Client: How does an antibody grip a surface where greasy side chains lie among acidic, basic and polar ones? My target is a MarR family protein from the Rhizobium/Agrobacterium group.

Target: MVPSGSITADGLSFSALASRRILENKLPEETAQARLKQIGMMNVLHYMVNAGRELTVATIVAETGLTRTGVNEVILPLVQKGLVIERLSTNTMGRGKARVFTVSSALLPSPSDR

Starting Fv: VH: EVQLQESGPSLVKPSQTLSLTCSVTGDSTINYYSSWIRKFPGNKLEYMGYIHYDGDTSYHPSLKSRISITRDTSKNQYYLQLNSVTTEDTATYYCARILFYYWGQGTSVTVSS VL: DIVLTQSPATLSVTPGDSVSLSCRASQSDDGIPHWYQQKSHESPRLLIKYPDELISGIPSRFSGSGSGTDFTLSINSVETEDFGMYFCQQLLFSESTFGGGTKLEIK

Consultant: It has to cover the greasy parts while finding partners for the polar groups it buries. Every structure and outcome here is a computed view of the interface rather than a measurement. H: and L: mark the heavy and light chains, target residues have no prefix, and each chain is numbered sequentially.

Client: Take I to S at position H:30 and Y to L at H:32, in CDR-H1. H:I30 touches N25; H:Y32 hydrogen-bonds to R21 and rests against K81 and G82.

Consultant: Predicted affinity is about the same, so the start remains the baseline. H:S30 loses contact, but H:L32 meets N25, Q80 and K81, while H:H52 and H:Y53 take over the tyrosine's partners, probably compensating.

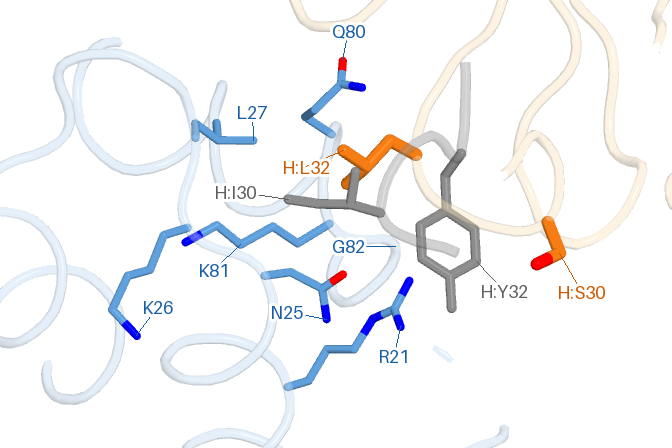
I to S at H:30 and Y to L at H:32 near R21, N25 and K81, with old side chains gray, new ones orange and target residues blue. Each close-up shows one of several predicted models, with close polar atoms joined by dashes; some don't hold up in repeat predictions, and the text doesn't count them.

Client: What about I to D at H:30, with Y to V at H:33, whose ring touches V79?

Consultant: The model sees little difference, and the baseline stays. The pose shifts: H:D30's backbone bonds to R21 and H:V33's to Q80's, while framework L:K49 releases E29's backbone. These changes may cancel.

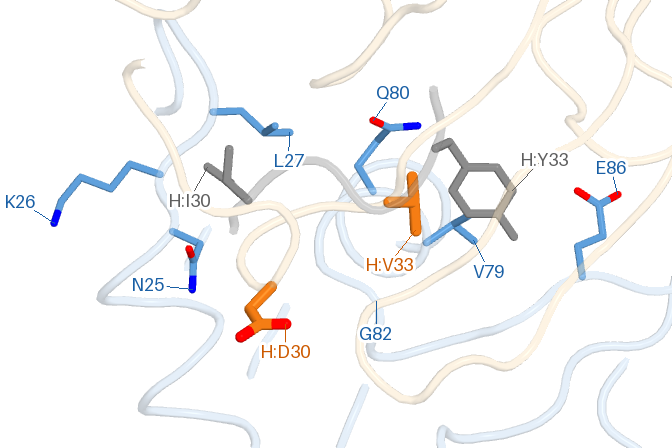
I to D at H:30 and Y to V at H:33, with N25, V79 and Q80.

Client: And G to N at L:31, in CDR-L1? The glycine grazes N72.

Consultant: This is predicted to bind better and becomes the baseline. L:N31 makes no lasting contact, so the effect seems indirect, perhaps through loop shape. L:Y50 gains a hydrogen bond to T69, though L:D30 loses one to N72.

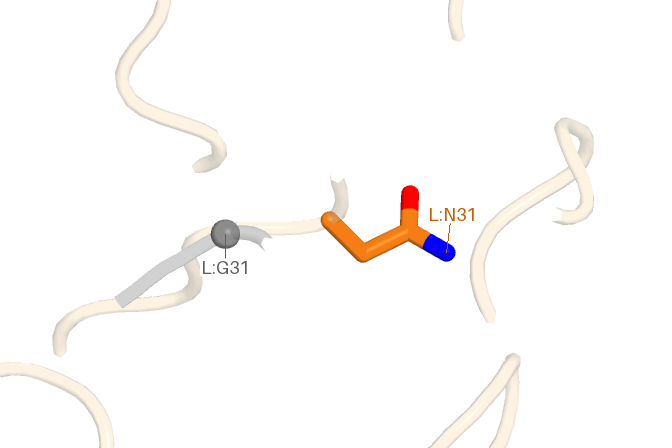
G to N at L:31, with no target residue near enough to draw.

Client: In CDR-H3, consider I to L at H:98 and Y to R at H:101. Both originals touch P28, and the tyrosine also E29.

Consultant: The design is far less likely to bind, by the model, and has no reliable placement. Aromatic rings suit proline, so losing that pairing may hurt, but neither replacement is isolated.

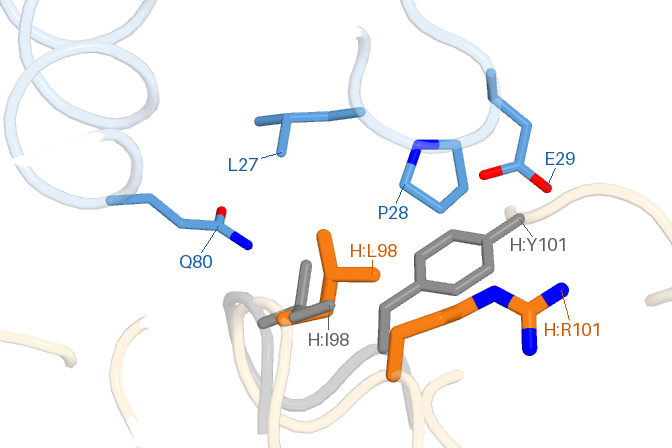
I to L at H:98 and Y to R at H:101, near P28 and E29.

Client: Suppose I to G at H:98 instead, with N to S at H:31, where asparagine brushes Q80?

Consultant: Predicted affinity is lower. H:G98's backbone bonds to Q80, H:S31 only skims the surface, and H:Y101 leaves E29. Thinner packing around P28 and E29 may contribute in this combination.

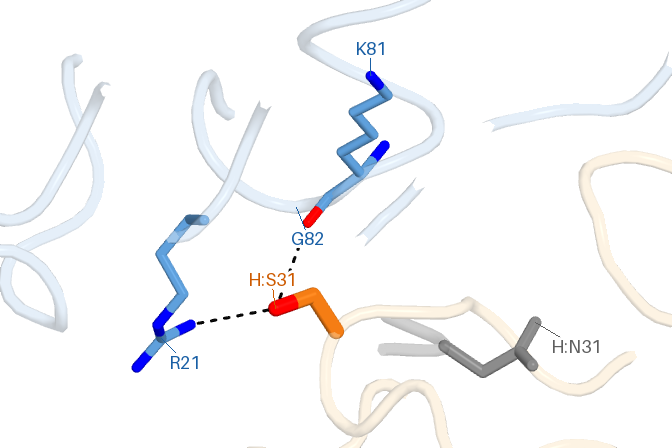
N to S at H:31 near R21, K81 and G82, with the old binder overlaid on the new pose.

Client: What does D to A at L:30 do? The aspartate forms a salt bridge with R68 and touches R99.

Consultant: It is computed to be strongly unfavorable, leaving no trustworthy pose. This lone replacement suggests that negative charge beside those arginines matters.

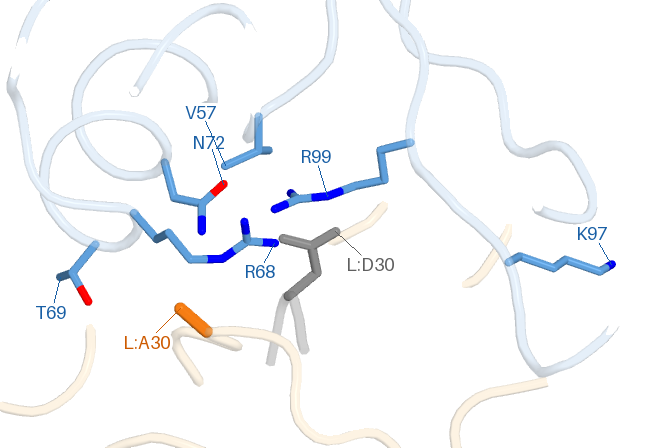
D to A at L:30, beside R68, N72 and R99.

Client: And D to W there, with Y to L at H:32, which lies against K81 and G82?

Consultant: That is expected to be a weaker binder. H:L32 touches Q80 and L:W30 keeps R99, but the salt bridge disappears. Tryptophan's broad ring may recover some contact that alanine cannot.

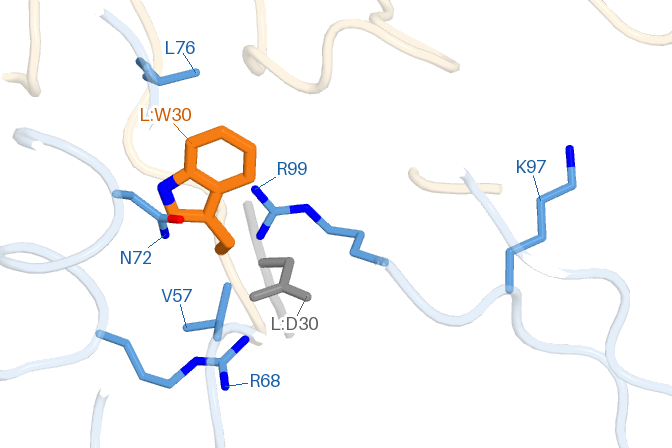
D to W at L:30, with R68, N72 and R99.

Client: This round pairs I to G at H:98, beside P28, with L to V at L:91, a CDR-L3 residue lacking steady contact.

Consultant: Predicted affinity is higher, and both enter the baseline. H:G98 hardly reaches the target, but L:V91 meets L76 and H:L99 settles against L27 and L76. Smaller side chains may let the loops fit this hydrophobic patch. Given its earlier result, glycine alone cannot take the credit.

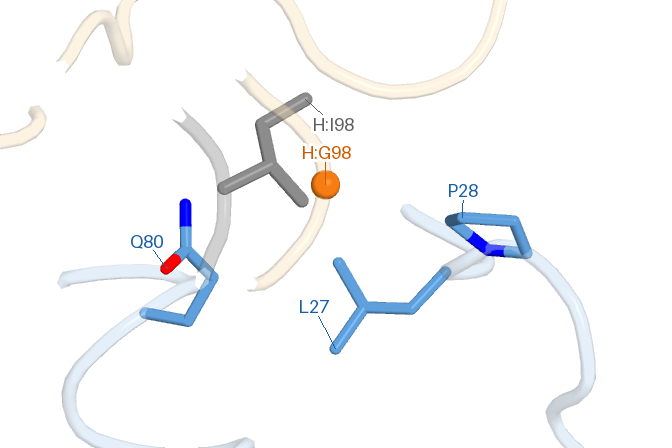
I to G at H:98, near L27, P28 and Q80.

Client: How about D to S at L:30 and I to L at L:55, in CDR-L2? The aspartate now pairs with R68 and R99 and bonds to N72; the isoleucine touches E29.

Consultant: It is predicted to bind much worse, with no dependable pose. Lost charge again seems plausible, though L:55 may share the blame.

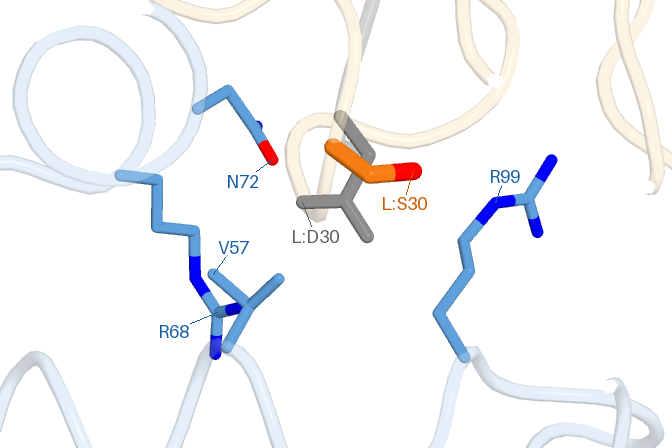
D to S at L:30, with R68, N72 and R99.

Client: Then Y to R at L:50 and I to F at L:55? The tyrosine covers E73 and L76, the isoleucine E29.

Consultant: Predicted affinity is far lower, and the pose is too uncertain to read. Arginine might seem suited to E73, but the lost ring or extra bulk at L:55 could spoil the fit.

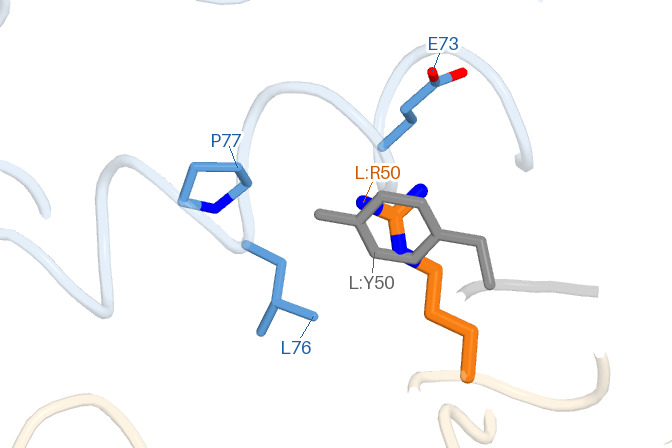
Y to R at L:50, near E73, L76 and P77.

Client: Consider Y to L at H:33, now against Q80, and D to E at H:54, a CDR-H2 residue without a steady partner.

Consultant: The pair is computed to be favorable and joins the baseline. H:L33 nestles against Q80 and adds hydrogen bonds through its backbone, while H:E54 forms a salt bridge with R21. Leucine may allow closer approach, and glutamate longer reach.

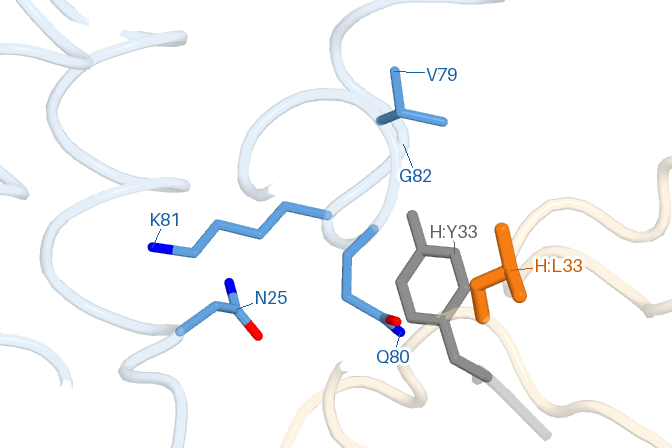
Y to L at H:33, beside V79, Q80 and K81.

Client: What of D to Q at L:29 and I to R at L:32? The originals touch R68 and N72, respectively.

Consultant: By the model, binding is much less likely, and no clear pose emerges. Both replacements make the loop more positive, which probably suits R68 poorly.

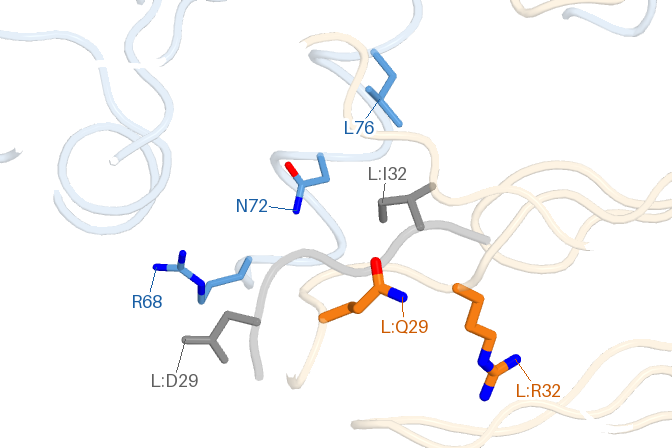
D to Q at L:29 and I to R at L:32, with R68, N72 and L76.

Client: And Y to I at L:50, currently on T69, with I to L at L:55, on E29?

Consultant: A far weaker binder is expected. L:I50 touches E73, L:L55 keeps E29, and L:K49 loses its bond to E29's backbone. Such modest changes don't explain so large a drop.

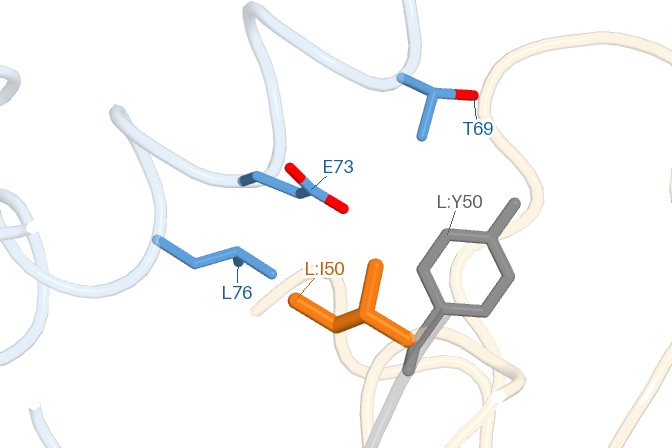
Y to I at L:50, near T69, E73 and L76.

Client: Take N to Y at H:31 and Y to N at H:32. H:N31 has no stable contact; H:Y32 touches N25 and L27 and bonds to K26's backbone.

Consultant: The swap is predicted to bind better and becomes the baseline. H:Y31 lies against R21, H:N32 hydrogen-bonds to N25, and H:E54 gains bonds to S105 and A106's backbone. Ring against arginine and amide against amide are plausible matches.

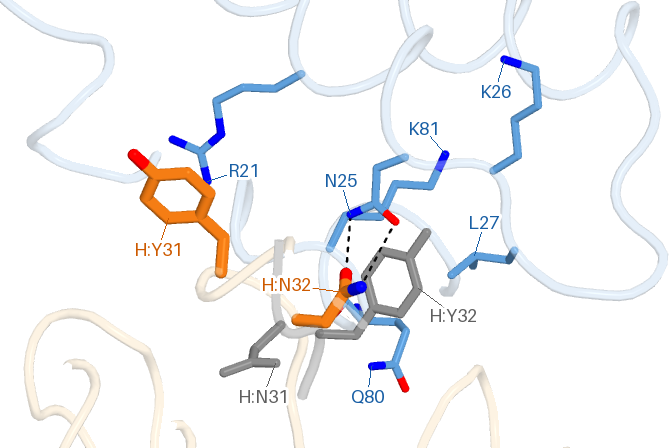
N to Y at H:31 and Y to N at H:32, with R21, N25 and L27.

Client: What about Y to R at H:31, against R21, and S to A at L:94? The serine touches E86 and L88, bonding to E86 through both hydroxyl and backbone.

Consultant: Predicted affinity is essentially unchanged, so the baseline stands. H:R31 still touches R21 despite their like charges, and L:A94 keeps its packing and backbone bond, which apparently suffice.

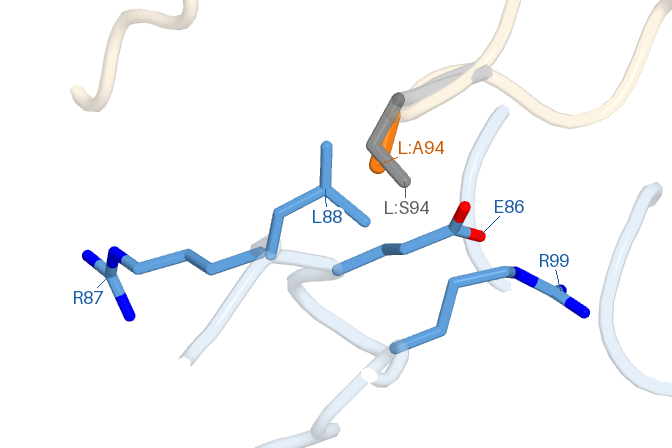
S to A at L:94, beside E86 and L88.

Client: Which design comes out best?

Consultant: The baseline carrying H:Y31, H:N32, H:L33, H:E54, H:G98, L:N31 and L:V91, predicted to bind far better than the start: VH: EVQLQESGPSLVKPSQTLSLTCSVTGDSTIYNLSSWIRKFPGNKLEYMGYIHYEGDTSYHPSLKSRISITRDTSKNQYYLQLNSVTTEDTATYYCARGLFYYWGQGTSVTVSS VL: DIVLTQSPATLSVTPGDSVSLSCRASQSDDNIPHWYQQKSHESPRLLIKYPDELISGIPSRFSGSGSGTDFTLSINSVETEDFGMYFCQQVLFSESTFGGGTKLEIK

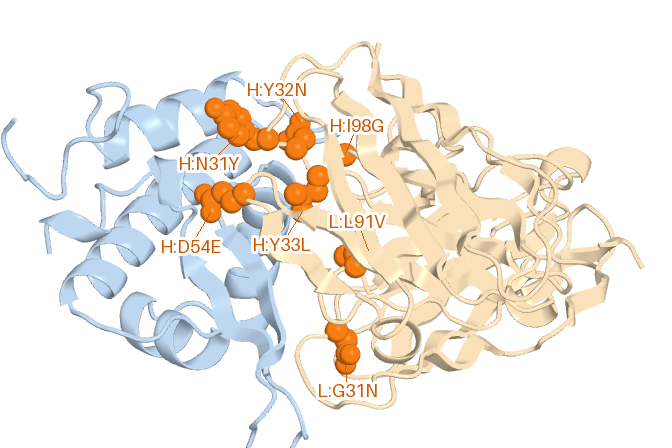
The final complex, with the target pale blue, the binder pale orange and changed side chains as orange spheres.

Client: So what does this target want?

Consultant: The predictions favor an acid at L:30 facing R68, and hydrophobic H:L99, L:V91 and L:F93 around L76. They also favor H:L33 with its backbone on Q80, an amide at H:32 for N25, glutamate at H:54 near S105, and aromatic H:Y101 and H:Y102 over P28, although these contributions aren't individually established. H:30, H:31 and L:94 look more tolerant. Avoid making CDR-L1 more positive, or replacing L:Y50 and L:I55 together.